# A nanobody against a nucleotidyltransferase domain

An isoleucine stands out from a helix on our target, and the nanobody's CDR2 is gathered around it. That is the center of our site, on a polymerase beta nucleotidyltransferase domain-containing protein from the Microgenomates group.

Here is the target: MNINIDTKKLQDICETYDISYLGLFGSYAIGQEREDSDVDLLVDFNNTKSLLEKGRVLIELQNLFNREVDLVSRKNIKPSLKPFINNQLITLYGEK

And here is the starting nanobody: EVQLVESGGGLVQAGGSLRLSCVASGITLGGGANAWYRQPPGNERDWVATIVFDFTAYADSVKGRFTVSRDNAKNTLYLQMNSLEPEDTATYYCWDKLHKIWGQGTLVTVSS

Backbone model:
Amino acid sequence: MNINIDTKKLQDICETYDISYLGLFGSYAIGQEREDSDVDLLVDFNNTKSLLEKGRVLIELQNLFNREVDLVSRKNIKPSLKPFINNQLITLYGEK
Amino acid sequence: EVQLVESGGGLVQAGGSLRLSCVASGITLGGGANAWYRQPPGNERDWVATIVFDFTAYADSVKGRFTVSRDNAKNTLYLQMNSLEPEDTATYYCWDKLHKIWGQGTLVTVSS
């Protein structure tokens, strides 16, 4: 995993926005990222978030990762892709 | 026809400023994230800035110097670039994440 981030700031973001799980998948998780690759993150929240709140979370994470983030809710994953994503998940915060 | 068209690029001396515009047609900006990327000569495309609603994020290399904004009435995304440096030389691209559409790019050259 070729991502160097401030883990204290990651924890602060997750606590502030009631994130129950945050996991890395995609090219960064499997070590095949290019310089222009988005960081793919799987997210669960403890409670329902508005579009405005989700937009704020996205921006906070992009500032943290210093690149574009693709933020995907677990419930929005296509069922056919779930096994592939689950096999590569790297936990950044919380429990699967 | 759906397209994003960038403009405002050009040659500028180090320390100077430029404002880039990206006008959308066939789609409406603001339904999701909009971003600026740049591709330096001979290098891959790098993320520069993103706007979602009124929230903005910037690459570390441009923080404090660049400002992204969006005028929904004009269906236009902007990038105000101040204190330009030679390493800012690149083709700048507009990106609409919801529709997955890139613009054609506008070249910015910063001379020392």
């Amino acid at each position: 995993m070729n991502i160097n981030i401030d883990t204290k700031k990651l924890q602060d973001i997750c606590e502030t926005y009631d994130i129950s799980y945050l996991g890395l998948f995609g090219s960064y998780a499997i070590g095949q990222e290019r310089e222009d690759s988005d960081v793919d993150l799987l997210v669960d929240f403890n409670n329902t978030k508005s579009l405005l709140e989700k937009g704020r979370v996205l921006i906070e994470l992009q500032n943290l990762f210093n690149r574009e983030v693709d933020l995907v809710s677990r419930k929005n994953i296509k069922p056919s892709l779930k096994p592939f994503i689950n096999n590569q998940l790297i936990t950044l915060y919380g429990e699967k | 026809e759906v397209q994003l068209v960038e403009s405002g690029g050009g040659l500028v001396q180090a320390g100077g400023s430029l404002r880039l515009s990206c006008v959308a047609s066939g789609i409406t900006l603001g339904g999701g994230a909009n971003a600026w990327y740049r591709q330096p000569p001979g290098n891959e495309r790098d993320w520069v800035a993103t706007i979602v609603f009124d929230f903005t994020a910037y690459a570390d290399s441009v923080k404090g110097r660049f400002t992204v904004s969006r005028d929904n009435a004009k269906n236009t995304l902007y990038l105000q670039m101040n204190s330009l440096e030679p390493e800012d030389t690149a083709t700048y691209y507009c990106w609409d994440k919801l529709h997955k559409i890139w613009g054609q790019g506008t070249l910015v050259t910063v001379s020392s």

Residues are numbered straight along each chain, not by an antibody scheme. Every structure and every change in binding we discuss is a computer prediction, with no laboratory measurement behind it.

The isoleucine is the target's I59, in a helical stretch that also presents L51, L52, G55, R56, Q62 and N63. Next comes a loop carrying N66, R67 and E68, which meets the nanobody's framework, and then a strand with V69 and D70, which meets CDR3. We build each design on the best so far, which we call the working design.

## CDR2 over the helix

We begin with A to G at position 57. The binder's alanine rests its methyl group on the target's I59. As long as this mutation is included on its own, the binder is predicted to fall far short of the starting design.

No reliable pose emerges, so we have no new contacts to read. Glycine removes a methyl and loosens the backbone, and either could matter in this setting. We keep the starting sequence.

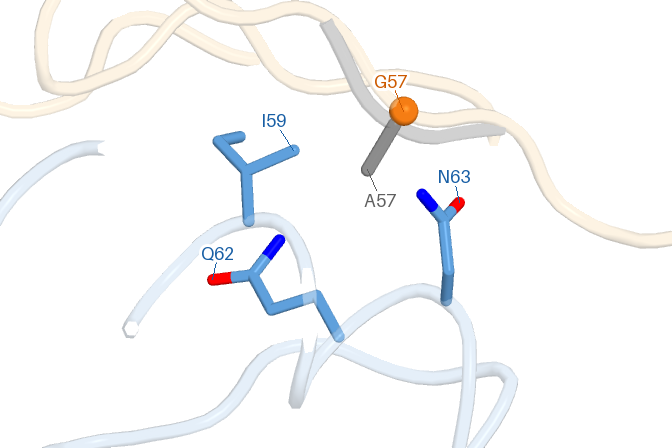
A to G at position 57, overlaid on the earlier pose near target I59, Q62 and N63, with the old side chain gray, the new one orange and target residues blue. These views use one predicted model apiece and draw its polar contacts as dashes; the text counts only contacts that most of the models share.

Next we pair A to G at position 35 with V to P at position 52. The binder's A35, in CDR1, only grazes the target's E68, while its V52 sits against target G55 and I59. With these two mutations, the binder is expected to engage the target much less readily.

Again the complex cannot be placed with confidence. Proline restricts the backbone and glycine relaxes it, so either might disturb the binding surface, and we cannot separate them here.

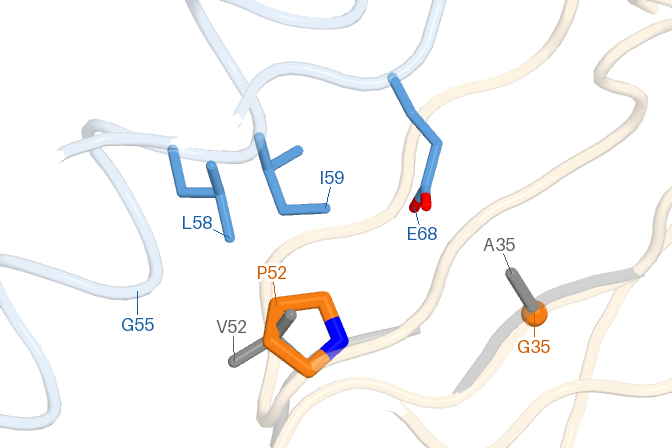
A to G at position 35 and V to P at position 52, overlaid on the earlier pose with target G55, L58, I59 and E68.

## The target's loop and strand

Over in CDR3, we try K to N at position 97. The lysine makes a hydrogen bond to the backbone of the target's V69. This variant's affinity is estimated to be far lower than that of the working design.

There is no dependable pose. Asparagine can donate hydrogen bonds too, but it is shorter and uncharged, so it probably cannot reach the strand or complement the acidic residues there. The lysine stays.

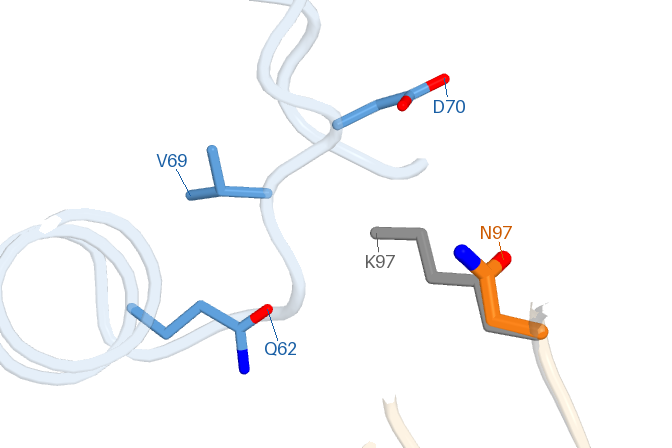
K to N at position 97, overlaid on the earlier pose beside target Q62, V69 and D70.

Now take A to S at position 35, where the alanine is just within reach of the target's E68. When we examine binding for this variant, the predicted result is a gain over the working design.

The serine forms a hydrogen bond to E68, joining the binder's Y37 and T50. A carboxylate tucked into an interface needs donors to replace the water it loses, and this hydroxyl plausibly supplies one while adding little bulk. S35 enters the working design.

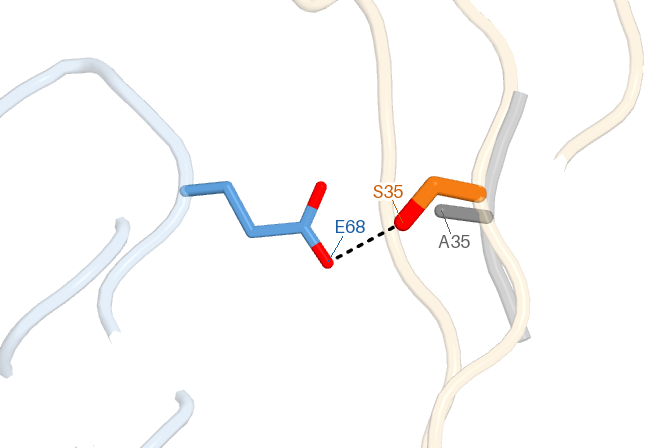
A to S at position 35, shown with target E68.

## The helix face around R56 and I59

Here we combine F to S at position 55 with A to G at position 57. The binder's phenylalanine lies across target L52, G55, R56 and I59, and its alanine leans on I59. Set against the target, this variant shows a large computed gain in affinity.

The serine still contacts R56 and I59, and the glycine lightly brushes I59 and N63. Meanwhile the binder's D54, which we have not mutated, gains a salt bridge to the target's R56. Perhaps the smaller residues let CDR2 settle into a position where that pair can form. Remember that glycine alone did badly in the starting sequence, and we have not seen this serine alone, so the credit goes to the combination. Both mutations are carried forward.

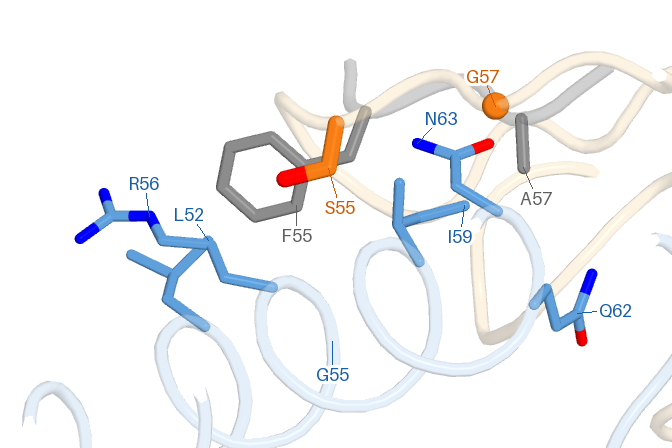
F to S at position 55 and A to G at position 57, with target L52, G55, R56, I59, Q62 and N63.

From that new working design, we make G to S at position 57. The glycine has only glancing contact with the target's I59 and N63. Taken alone, this mutation may well make binding much weaker, according to the prediction.

No convincing pose is found. With serine at binder position 55, the loop may lie too close to the helix for even a small side chain, or it may need glycine's backbone freedom. We keep G57.

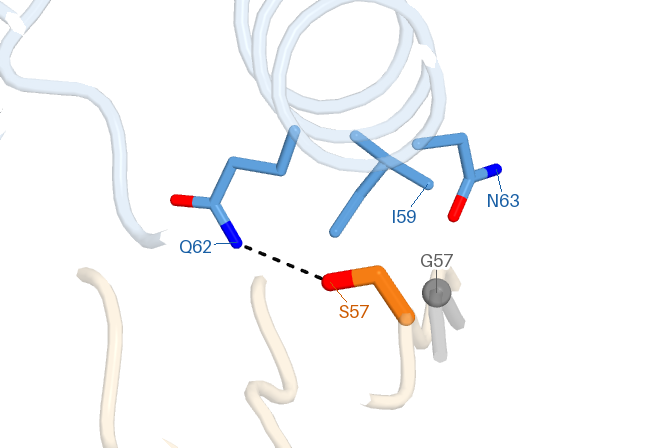
G to S at position 57, near target I59, Q62 and N63.

The next design carries S to D at position 55 and Y to D at position 58. The serine touches target R56 and I59, and the tyrosine uses its backbone to hydrogen-bond with target N63. As long as both mutations are included, the binder is predicted to underperform the working design.

The binder's D55 keeps the serine's contacts and forms a salt bridge to R56, and its D58 keeps the backbone bond. But its D54 loses the bridge to R56, so one ion pair simply replaces another. Crowded negative charges or the missing tyrosine ring could account for the loss. We take neither mutation.

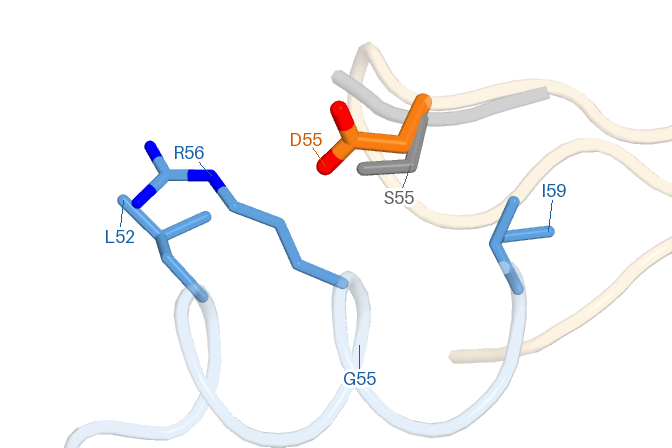
S to D at position 55, with target L52, G55, R56 and I59.

## The L51, L52 and R56 end of the site

Consider D to N at position 54, where the aspartate is paired with the target's R56. With this mutation, the binder is expected to bind less readily.

The asparagine makes no lasting contact with the target. Because it has nearly the shape of aspartate without the charge, we can infer that negative charge is useful here. D54 remains.

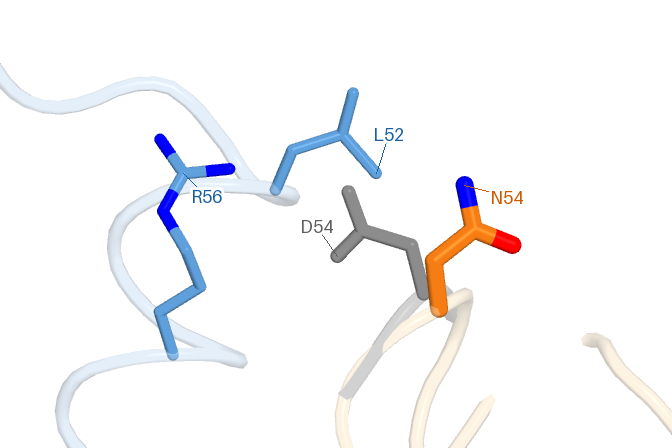
D to N at position 54, beside target L52 and R56.

Then come S to A at position 35 and F to E at position 53. The serine donates its hydrogen bond to target E68, and the phenylalanine nestles against target L51 and L52. The estimated affinity of this variant is far below that of the working design.

Its pose is too uncertain to interpret. We have already seen alanine trail serine at position 35, and a carboxylate is a poor chemical match for leucines. Both mutations may contribute, in shares we cannot tell, and both are dropped.

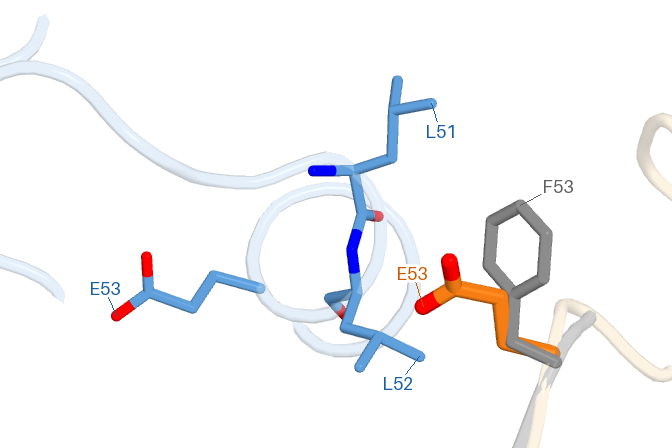
F to E at position 53, overlaid on the earlier pose with target L51, L52 and E53.

Now we try D to E at position 54, lengthening the side chain that forms the salt bridge with target R56. We look at binding, and the prediction is rough parity with the working design.

The glutamate just skims the target's L52, and the salt bridge is gone. So that particular bridge is not essential. Set beside the asparagine result, this suggests that negative charge near R56 can help even without direct pairing. With no gain, we stay with aspartate.

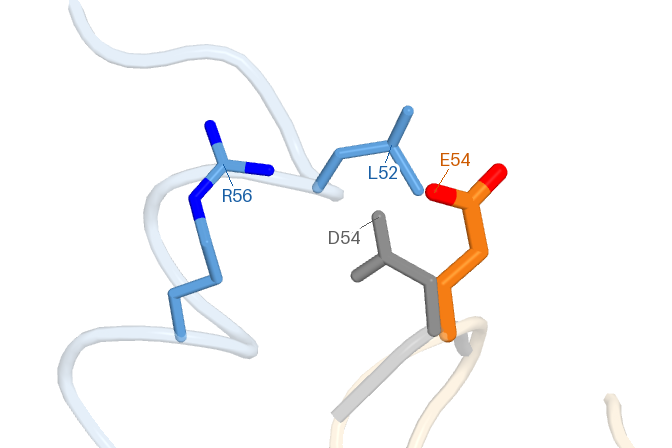
D to E at position 54, beside target L52 and R56.

## The surface around the target's G55

Our next mutation is S to Q at position 55, replacing the small side chain that lies against target R56 and I59. Evaluated against the target, this variant shows a large predicted loss in affinity.

The glutamine touches the same residues, so the contacts do not explain the drop. One possibility is that a longer side chain keeps CDR2 from seating as closely. The serine stays.

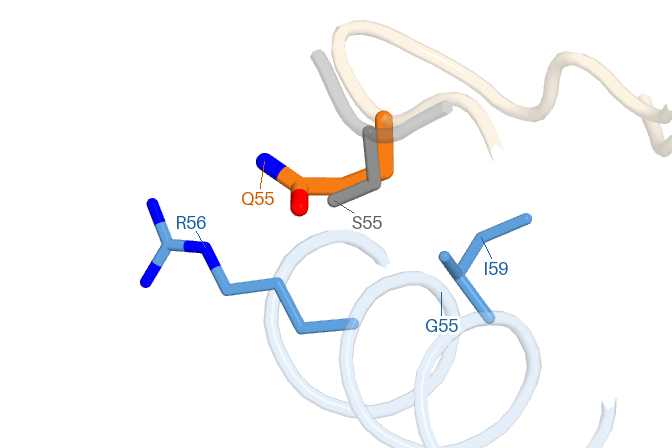
S to Q at position 55, with target G55, R56 and I59.

We turn to V to F at position 52. The valine covers target G55 and I59, where the glycine leaves a shallow spot on the helix. On its own, this variant may well bind far less tightly than the working design, the prediction says.

The phenylalanine keeps those contacts and extends to target L51. Extra hydrophobic contact sounds attractive, but a ring may be more than this shallow spot can hold without shifting the surrounding residues. We keep valine.

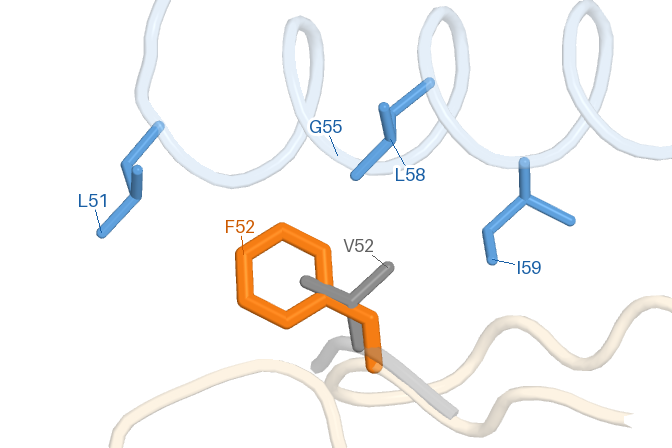
V to F at position 52, among target L51, G55, L58 and I59.

Now we put S to K at position 55 together with Y to F at position 58. The serine sits by target R56 and I59, and the tyrosine's backbone bonds to target N63. With both included, the binder is predicted to lag far behind the working design.

We get no trustworthy pose. Lysine brings length and positive charge next to an arginine, which makes it the likelier cause, since phenylalanine could still make a backbone bond. The tyrosine's lost hydroxyl is not tested separately, though. Neither mutation is kept.

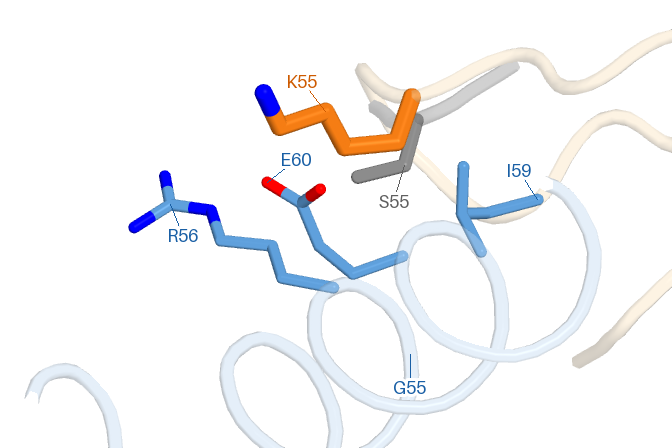
S to K at position 55, near target G55, R56, I59 and E60.

Another pairing is V to F at position 52 with L to Y at position 98. The valine rests on target G55 and I59, while the leucine, in CDR3, has no consistent contact with the target. So changed, the binder is expected to bind much less readily.

The phenylalanine again reaches L51 as well as G55 and I59, and the tyrosine finds no stable partner on the target. The phenylalanine alone gives a similarly large loss, so it is enough to explain this one. The working design is unchanged.

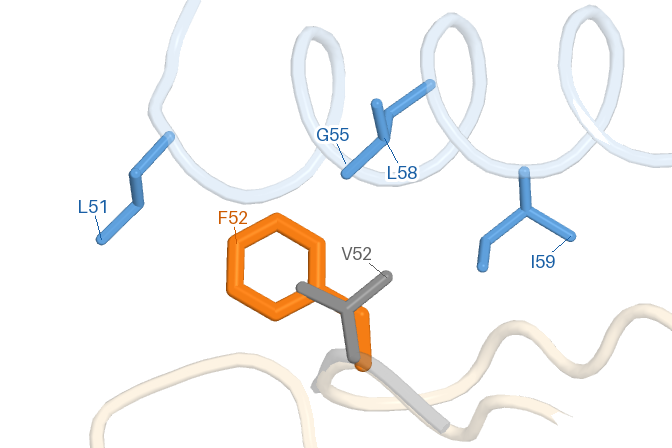
V to F at position 52, drawn with target L51, G55, L58 and I59.

## Along the helix from L52 to N63

We go to D to W at position 54, exchanging the salt-bridge partner of target R56 for a large aromatic residue. The affinity is estimated to be much lower than that of the working design.

The tryptophan lies against the target's L52, and the ion pair is lost. It does worse than neutral asparagine, which suggests that bulk adds a cost on top of the missing charge. We leave it behind.

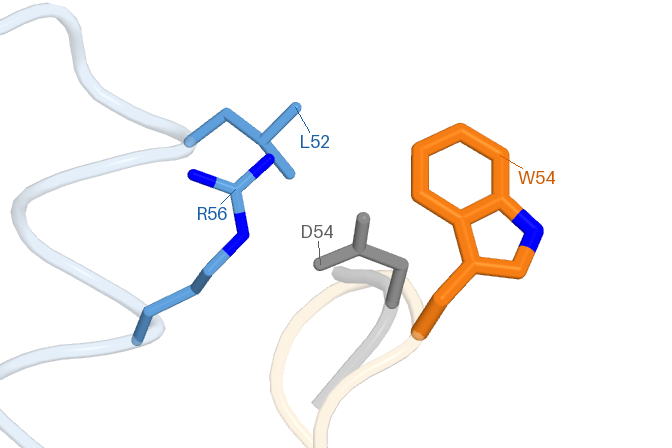
D to W at position 54, beside target L52 and R56.

Here we make G to L at position 57 and Y to G at position 58. The glycine barely reaches target I59 and N63, and the tyrosine's backbone is bonded to N63. For binding, the computed result is a large loss relative to the working design.

No pose is well supported. Leucine may crowd a place where even serine is poorly tolerated, and glycine at 58 may loosen the backbone that meets N63. We cannot apportion the effect, and we keep neither.

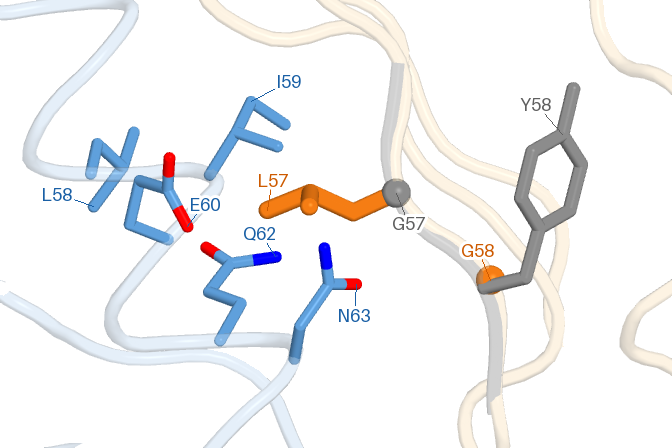
G to L at position 57 and Y to G at position 58, overlaid on the earlier pose with target L58, I59, E60, Q62 and N63.

Next is V to Y at position 52, again replacing the valine that sits on target G55 and I59. Tested against the target in the model, this variant loses affinity.

The tyrosine contacts G55, L58 and I59 on the target, while the binder's S55 loses touch with R56. That fits the idea that a ring here displaces its neighbors. The loss is milder than with phenylalanine, for reasons the contacts leave unclear. Valine remains.

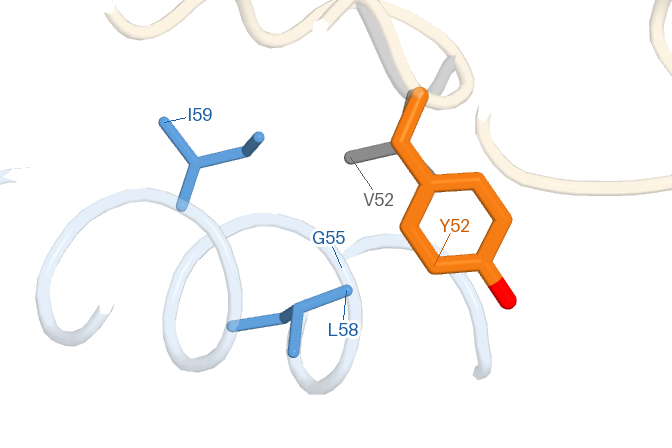
V to Y at position 52, with target G55, L58 and I59.

We also try G to Y at position 57, where the glycine passes lightly over target I59 and N63. Taken by itself, this variant is predicted to bind far less tightly than the working design.

It yields no reliable pose. Like the serine and leucine results, this suggests that the loop in its present arrangement has little tolerance for a side chain here. The glycine stays.

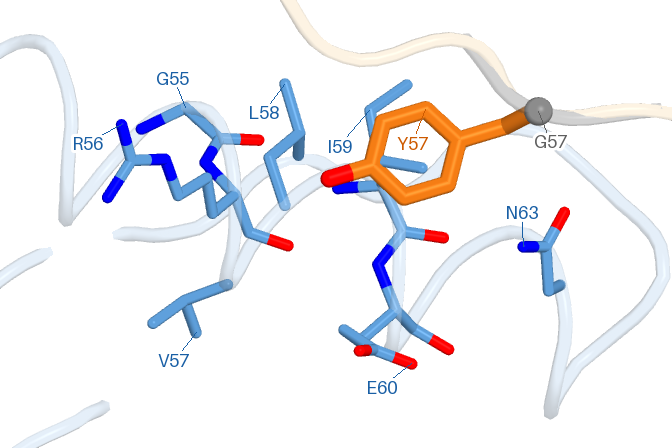
G to Y at position 57, overlaid on the earlier pose along target residues G55 to E60 and N63.

## The whole interface

The best design overall carries A to S at position 35, F to S at position 55 and A to G at position 57.

Its sequence is: EVQLVESGGGLVQAGGSLRLSCVASGITLGGGANSWYRQPPGNERDWVATIVFDSTGYADSVKGRFTVSRDNAKNTLYLQMNSLEPEDTATYYCWDKLHKIWGQGTLVTVSS

It is predicted to bind far better than the starting nanobody, though the modelled interface is only moderately confident.

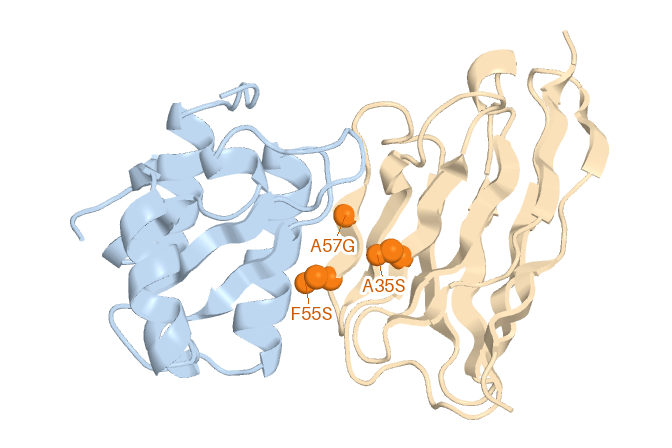
The final complex, with the target pale blue, the binder pale orange and the side chains that differ from the start as orange spheres.

So what does this target want? Around its E68, the predictions favor hydroxyl donors, supplied by the binder's S35, Y37 and T50. At its strand they favor the long, positive K97, which bonds to the V69 backbone and, in the final model, pairs with D70. The binder's W47 lies across target Q62, N66, R67 and E68, and its D60 holds N66, although no mutation tests either. The backbone of binder Y58 bonds to target N63.

Along the helix, the predictions favor a compact CDR2: valine at binder position 52 over target G55 and I59, and serine at 55 together with glycine at 57. Binder position 54 does best with an acid near target R56, whether aspartate or glutamate. The binder's F53 gives target L51 and L52 a hydrophobic partner, though we never vary it alone.

They argue against rings at binder positions 52 and 54, against removing the charge at 54 or 97, and against a longer or charged residue at 55. Once serine occupies 55, they disfavor every replacement tried for the glycine at 57. On this helix, the predictions favor small residues that fit together over large ones that touch more of the target.